Student: The target is a DUF501 domain-containing protein from Actinomycetes: MTEPITPEEREVVARQLGRPPRALRAVAHRCPCGQPDVVQTSPRLEDGTPFPTLYYLTCPRAGAAASRLESTGRMREWQADLGTDPELAAGYRAAHEAYLAERDALGELPTRTTAGGMPDRVKCLHALAAHALAAGPGVNPVGDRAVAEMGQWWANGPCVRTPEDDGRASTAGSASDRGAERGRSRAGDEERA

The starting design is a 63-residue minibinder: DVEEEIEKLFKEYLKKHPEEDPDILPIIINGEVVVFYGYSFDYDYDGSDEEALELLKKYLKEQ

Co-folded model of the target and the binder:
Amino acid sequence: MTEPITPEEREVVARQLGRPPRALRAVAHRCPCGQPDVVQTSPRLEDGTPFPTLYYLTCPRAGAAASRLESTGRMREWQADLGTDPELAAGYRAAHEAYLAERDALGELPTRTTAGGMPDRVKCLHALAAHALAAGPGVNPVGDRAVAEMGQWWANGPCVRTPEDDGRASTAGSASDRGAERGRSRAGDEERA
Amino acid sequence: DVEEEIEKLFKEYLKKHPEEDPDILPIIINGEVVVFYGYSFDYDYDGSDEEALELLKKYLKEQ
Repeated sequence: MTEPITPEEREVVARQLGRPPRALRAVAHRCPCGQPDVVQTSPRLEDGTPFPTLYYLTCPRAGAAASRLESTGRMREWQADLGTDPELAAGYRAAHEAYLAERDALGELPTRTTAGGMPDRVKCLHALAAHALAAGPGVNPVGDRAVAEMGQWWANGPCVRTPEDDGRASTAGSASDRGAERGRSRAGDEERA
Repeated sequence: DVEEEIEKLFKEYLKKHPEEDPDILPIIINGEVVVFYGYSFDYDYDGSDEEALELLKKYLKEQ
């Protein structure tokens, strides 16, 4: 069950992303630390432009865990499993249809594109994990694998700094763990600079 | 080969749009939607890879 995002929650999500968010509608899942970690986005921007992504992983620690899985070849492995495990493949196609049904209930779009390569490719574990966390176990079987292997991303501290943490952190003098900065420097592509 | 060219075109797009965060990025071209995944340098589109490439080439020419 999702509820409309509050101004306070929007500020938390902006800090998680390191930028103003677009098309935010609701918090879809909360990390065990209490902060949002998946948001639901509107199927259209304010000007009516289609925005097909429905769920977005906002926690930088969860995102880093997903990136580690992507770097270890899990996407190729799980893509191959879709070709050899018919129950997995059928569940993944059902995940795609479930995603469409949820998005269509908010506003139909002239595309069947969903997320992460569904219904038959594995293209982004961040997107699939976001769907699995939002929908709960048993809906997206590849997303469920990703979430299970991401471990306890919350175990090493909060995903964002609170005003109290900022005060304590400023006396401790370290800002090296800001997620937006880590995300930008990890990219490494000169085209982005 | 087609996928490599699409990746190259997305990198060119991001250079022209430094304000965009490329993590999961819907790009709307003439009413058509391409979703780019910056984490994996991959994309989703309703049509074929060749159709996606033509959309991106046309869009970049108009920029």

Where do they meet?

Tutor: Every structure and change in binding here is computed, not measured. The binder uses three strands and nearby loops. Its P26, I28, V33 and V35 cover the target's proline-rich loop from T49 to P52, while its E20 and D21 pair with target R22 and R19. Binder Y37, D42, Y43 and D44 gather around target K123, and binder D46 hydrogen-bonds to the target loop from T111 to T113.

Student: If we swap in K11D/Y39G, does the binder hold on any differently?

Tutor: Yes, its predicted hold is far weaker. Binder K11, in the first helix, has no lasting target contact, while Y39 rests against target H126 from a loop. Glycine removes that ring and loosens the backbone, and the candidate cannot be placed reliably. This pair alone cannot tell us which edit is responsible.

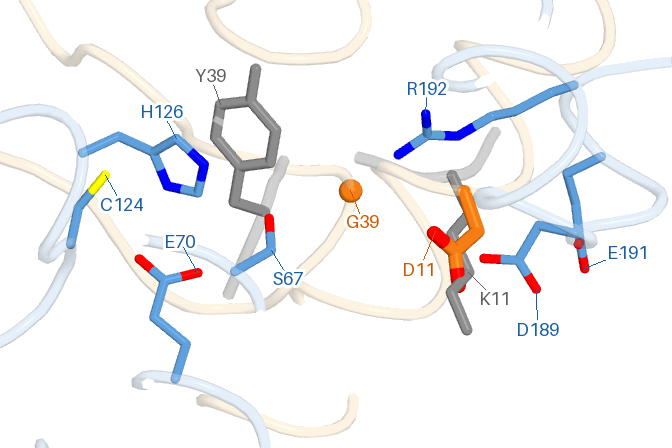
K11D/Y39G laid onto the parent's pose near target E70, C124 and H126, with old side chains gray, new ones orange and target residues blue. Each close-up shows one of several predicted models, with close polar atoms joined by dashes; the discussion ignores those that don't recur across predictions.

Student: Does I28E/Y59L bring stronger binding than the parent sequence?

Tutor: Yes, much stronger binding is predicted, and this becomes the parent sequence. On the first strand, binder I28 touches target T49 and P50, whereas glutamate touches only P50. Elsewhere, binder D21 gains a salt bridge to target R22, and binder I24 gains a backbone hydrogen bond to R22 and contact with target T53. Position 59, in the second helix, has no persistent contact either way. The binder may settle differently, but the credit belongs to the pair.

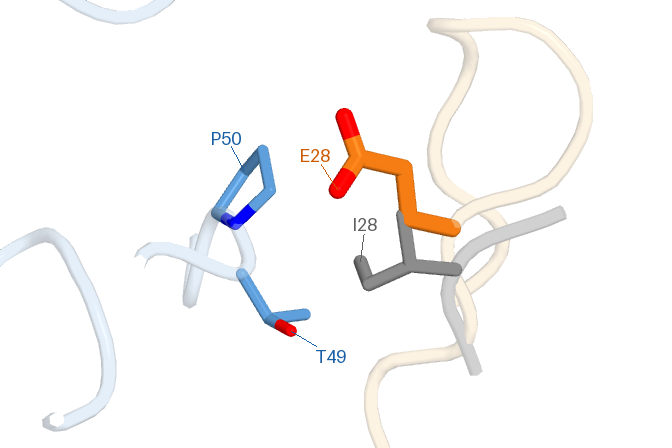
I28E beside target T49 and P50.

Student: How does V33T/D46E alter recognition of the target?

Tutor: Predicted recognition worsens sharply, with no dependable placement. Binder V33, on the second strand, lies against target P50, P52 and T111, while binder D46 hydrogen-bonds to T111, T113 and the backbone of R112 and T113. Threonine adds polarity beside the prolines, and glutamate may overreach those bonds. Either could hurt.

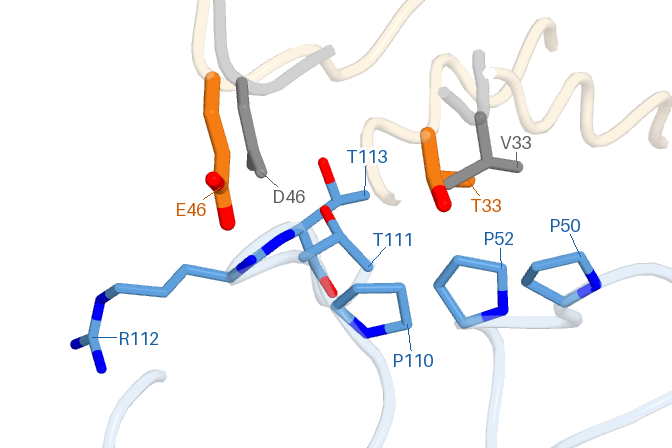
V33T/D46E laid onto the parent's pose near target P50, P52 and T111 to T113.

Student: Does E28Y change the binder's hold?

Tutor: Yes, it is expected to hold less well. Tyrosine keeps target P50 and reaches T49, as isoleucine does. Despite some new contacts elsewhere, binder D21 and I24 lose their bonds to target R22, and I24 leaves target T53. A large ring here may shift the strand unfavorably.

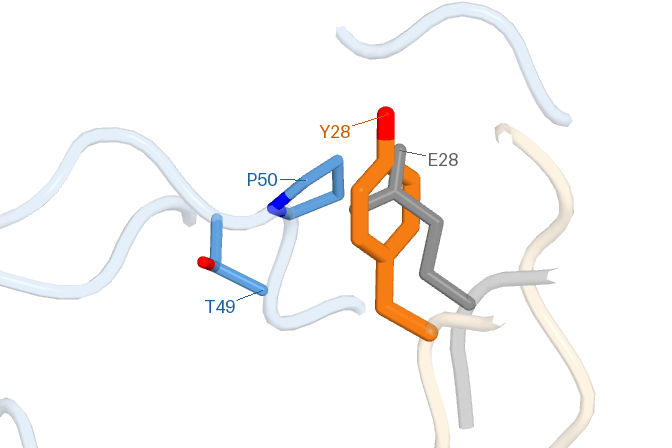
E28Y beside target T49 and P50.

Student: Does Y43E strengthen binding?

Tutor: No, modelled binding weakens greatly, and no clear bound arrangement emerges. Binder Y43, on the third strand, hydrogen-bonds to target K123 through its backbone. Glutamate could do that too, so the contact doesn't explain the loss. Perhaps the ring supports the strand.

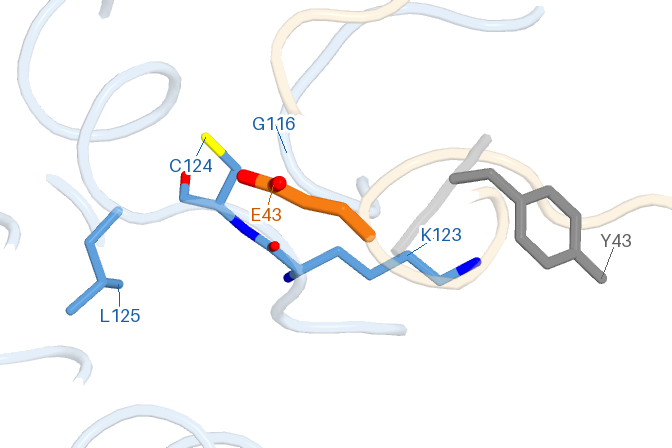
Y43E laid onto the parent's pose near target G116, K123 and C124.

Student: What does D44Y do to recognition?

Tutor: It is predicted to become far worse. Binder D44, also on the third strand, touches target T113, hydrogen-bonds to the backbone of G116 and G117, and pairs with K123. Tyrosine is bulky and uncharged, probably a poor fit for that polar niche. The binder docks differently, with the ring against target P50, P110 and T111.

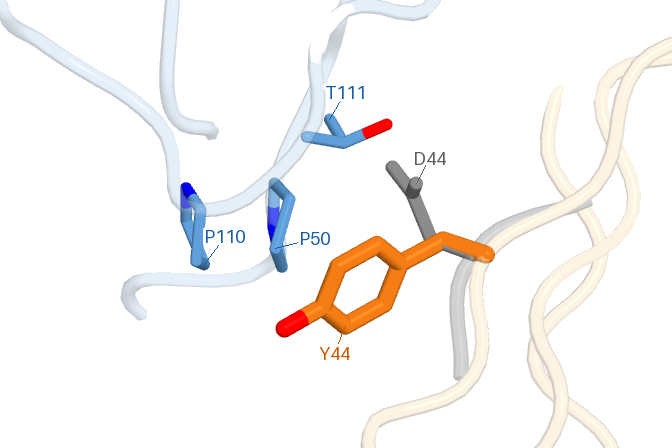
D44Y near target P50, P110 and T111, with the old binder laid onto the new pose.

Student: Does D42W bind more strongly than the parent sequence?

Tutor: No, computed binding is much weaker. Both side chains touch target K123 from the third strand. Binder D44 loses its salt bridge to that lysine and binder P26 leaves target L45, although binder D49 gains a bridge to target R121. Replacing a small acid with a large ring plausibly suits the lysine's surroundings poorly.

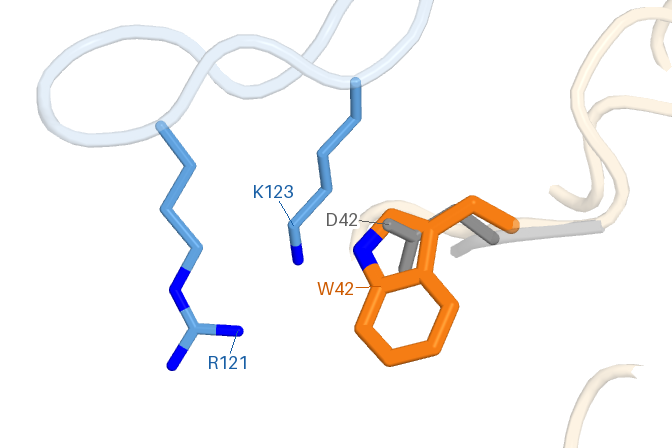
D42W beside target R121 and K123.

Student: With Y37K, does the binder hold on differently?

Tutor: Yes, it loses much of its predicted hold and has no reliable docking position. Binder Y37, on the second strand, lies against target G116, K123 and C124 and hydrogen-bonds to the G116 backbone. Lysine lacks that broad ring, and its charge may be repelled by K123.

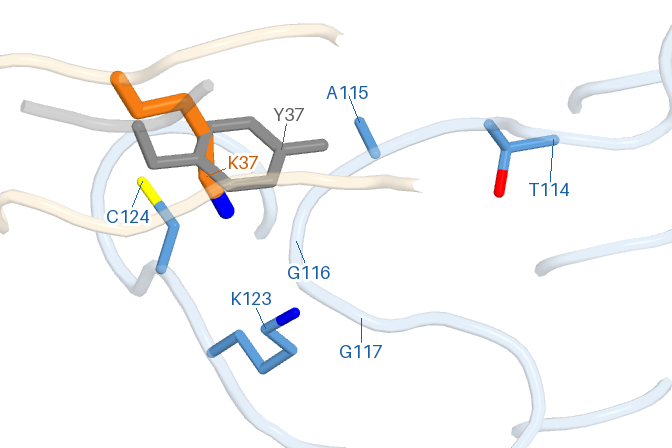
Y37K beside target G116, K123 and C124.

Student: How does Y43Q affect recognition?

Tutor: Modelled recognition falls steeply, and the placement is again uncertain. The parent's contact here is just the backbone bond to target K123. Since neutral glutamine fails as glutamate does, charge alone is an unlikely cause, and a structural role for the tyrosine looks more plausible.

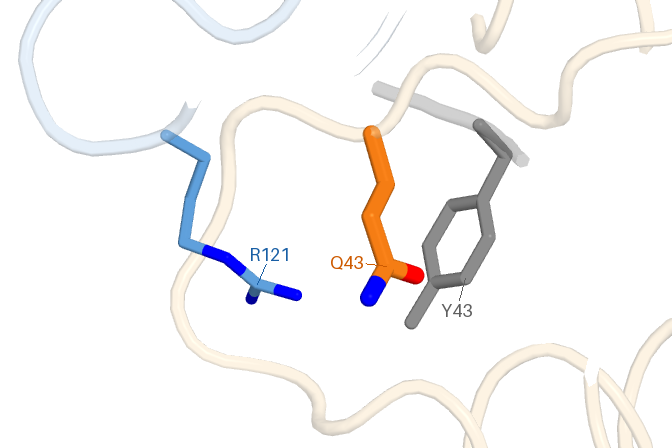
Y43Q near target R121.

Student: Does D21N/I24Y give stronger binding?

Tutor: No, binding is predicted to weaken. Binder D21, in a loop, forms salt bridges with target R19 and R22. Asparagine loses these, though it still touches R19 and hydrogen-bonds to target Y56. On the first strand, tyrosine at 24 keeps contact with target T53 and Y56 but loses the backbone bond to R22. Lost charge, added bulk or both could be responsible.

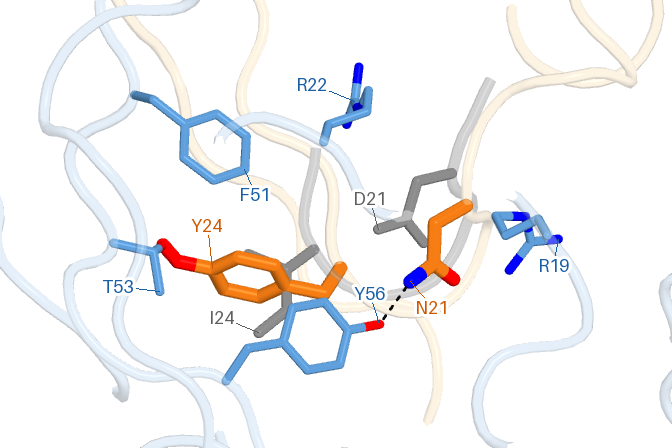
D21N/I24Y beside target R19, R22, T53 and Y56.

Student: If we swap in L25D/Y39F, does the hold change?

Tutor: Yes, the computed hold is far poorer, with no convincing placement. Binder L25 only grazes target R22, but aspartate is a poor strand former and might unsettle the first strand. Phenylalanine keeps the ring that meets target H126 in the parent, dropping only the hydroxyl. The two effects can't be separated.

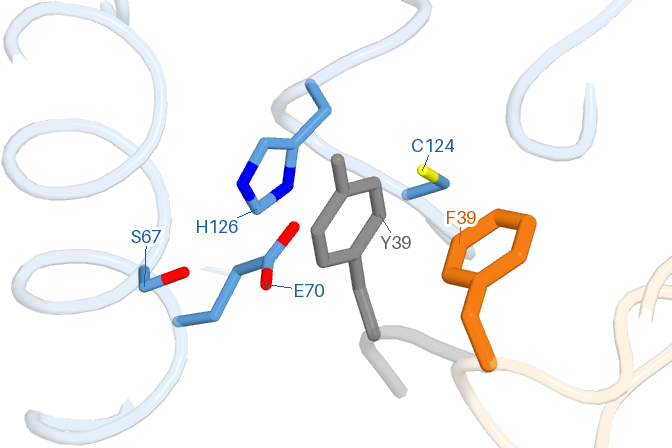
Y39F laid onto the parent's pose near target S67, E70, C124 and H126.

Student: Does K11D alone strengthen binding?

Tutor: Yes, stronger binding is predicted, so K11D joins I28E/Y59L in the parent sequence. Neither residue at this helix position keeps contact with the target, and binder S40 loses a hydrogen bond to the target's K123 backbone, so the contacts don't explain the gain. It does cast suspicion on Y39G in the K11D/Y39G candidate, though that has a different parent.

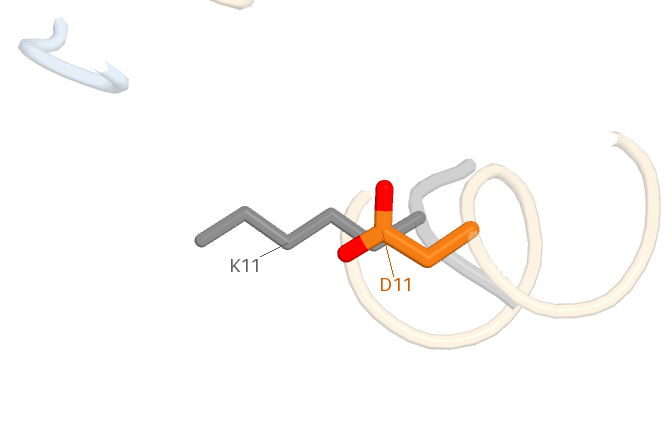
K11D, with no target residue close enough to be drawn.

Student: How does D21E/I24H alter recognition?

Tutor: Predicted recognition is about the same, so the parent sequence stays. Glutamate preserves the salt bridge to target R19. Histidine keeps the contacts with target R22, T53 and Y56, adds a hydrogen bond to T53 and reaches A127. Meanwhile, binder D44 loses its bridge to target K123, and binder D46 lets go of target T111. Gains and losses may cancel.

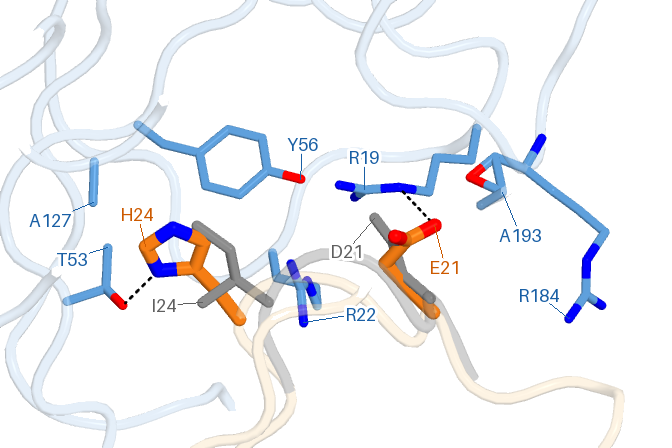
D21E/I24H beside target R19, R22, T53, Y56 and A127.

Student: Does E3T/D46I make a difference to the hold?

Tutor: Yes, a far weaker hold is expected, and the binder finds no well-defined position. Binder E3, in the first helix, has no stable target contact. Isoleucine at 46 cannot supply aspartate's side-chain hydrogen bonds to the target's T111 to T113 loop. That makes D46I the likelier cause, though it isn't isolated.

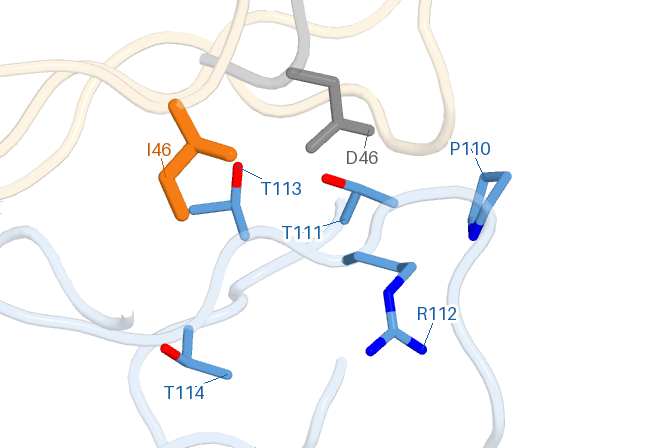
D46I laid onto the parent's pose near target T111, R112 and T113.

Student: Does D42E bring stronger binding?

Tutor: No, modelled binding roughly matches the parent sequence, which is kept. The longer acid forms its own salt bridge with target K123 while binder D44 loses one, so the lysine effectively changes partners. Set beside D42W, this suggests that position 42 tolerates extra length if it remains acidic.

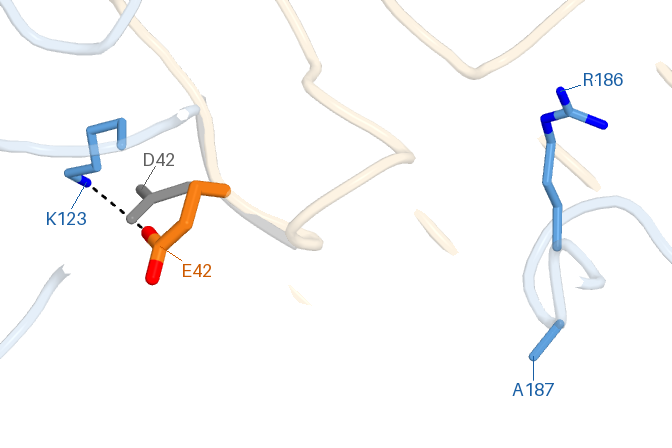
D42E beside target K123, R186 and A187.

Student: What happens to recognition with V35Y?

Tutor: It deteriorates badly in the prediction, leaving no trustworthy bound arrangement. Binder V35 sits on the second strand against target P52. Valine is compact and suits strands, and there is probably too little room for tyrosine.

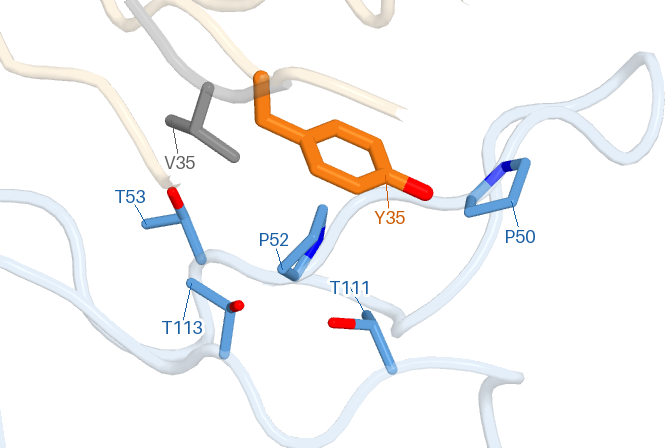
V35Y near target P50, P52 and T113.

Student: Does the binder hold on any differently with E3M?

Tutor: Not really. The predicted hold is much as before, and the edit isn't kept. Neither side chain engages the target steadily, and binder D46 merely loses its bond to the target's R112 backbone. Tolerance at position 3 fits the suspicion that D46I drives the loss in E3T/D46I.

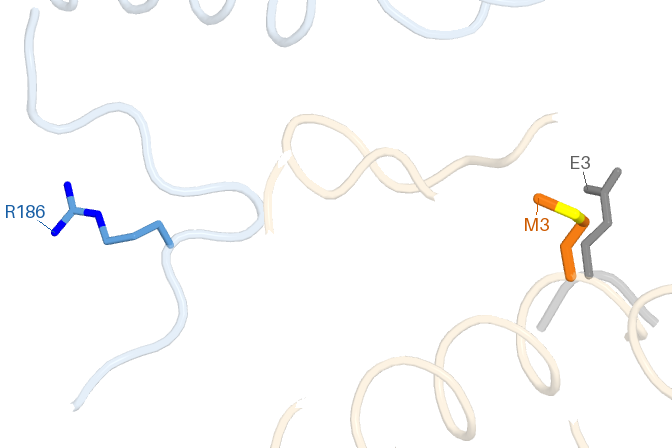
E3M with target R186.

Student: Does P26E/Y39E improve on the parent's binding?

Tutor: No, computed binding is far weaker, and where the binder sits becomes unclear. Binder P26, on the first strand, nestles against target L45, T49 and F51, while binder Y39 meets target C124 and H126. Both edits put a charge where a ring provides packing, so either might be costly.

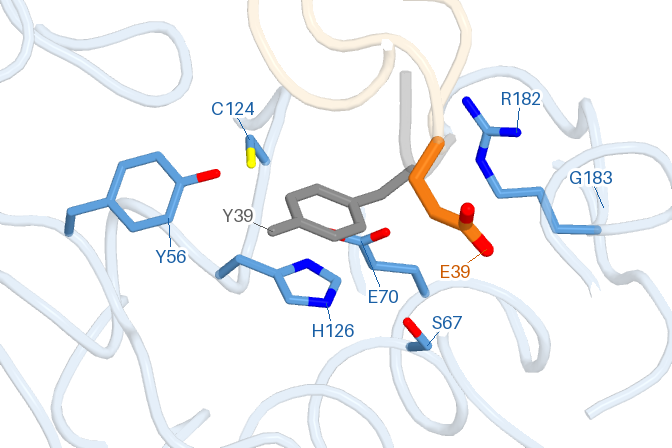
Y39E laid onto the parent's pose near target E70, C124 and H126.

Student: Which design comes out best overall?

Tutor: The one carrying K11D/I28E/Y59L, which has a confidently modelled interface and is predicted to bind far better than the start: DVEEEIEKLFDEYLKKHPEEDPDILPIEINGEVVVFYGYSFDYDYDGSDEEALELLKKLLKEQ

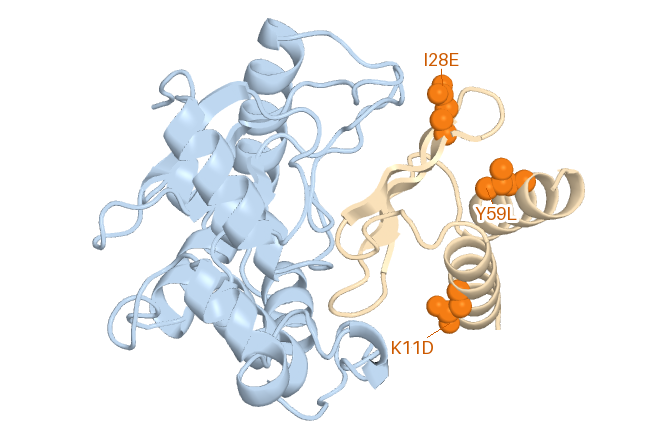
The final complex, with the target pale blue, the binder pale orange and the K11D/I28E/Y59L side chains as orange spheres.

Student: So what does this target want from a binder?

Tutor: The predictions favor short acids at binder positions 44 and 46, where aspartates hydrogen-bond to the target's loop from T111 to G117. They also favor acids at 21 and 42, facing target R19 and K123, and there glutamate appears acceptable too. Against the target's proline-rich loop, they favor compact nonpolar residues, the binder's P26, V33 and V35, with glutamate preferred over tyrosine at 28. Isoleucine suits 24, as may histidine alongside D21E.

The binder's tyrosines are worth keeping: Y37 for packing and a hydrogen bond, Y43 perhaps for structural support, and Y39 beside target H126. The evidence for 21, 24, 26, 33, 39 and 46 comes only from paired edits, so it is less certain.

The predictions argue against large rings at 35, 42 and 44, lysine at 37, and glutamate or glutamine at 43. The favored edits leave those central residues intact, changing one lightly engaged strand position and helix positions with no steady contact.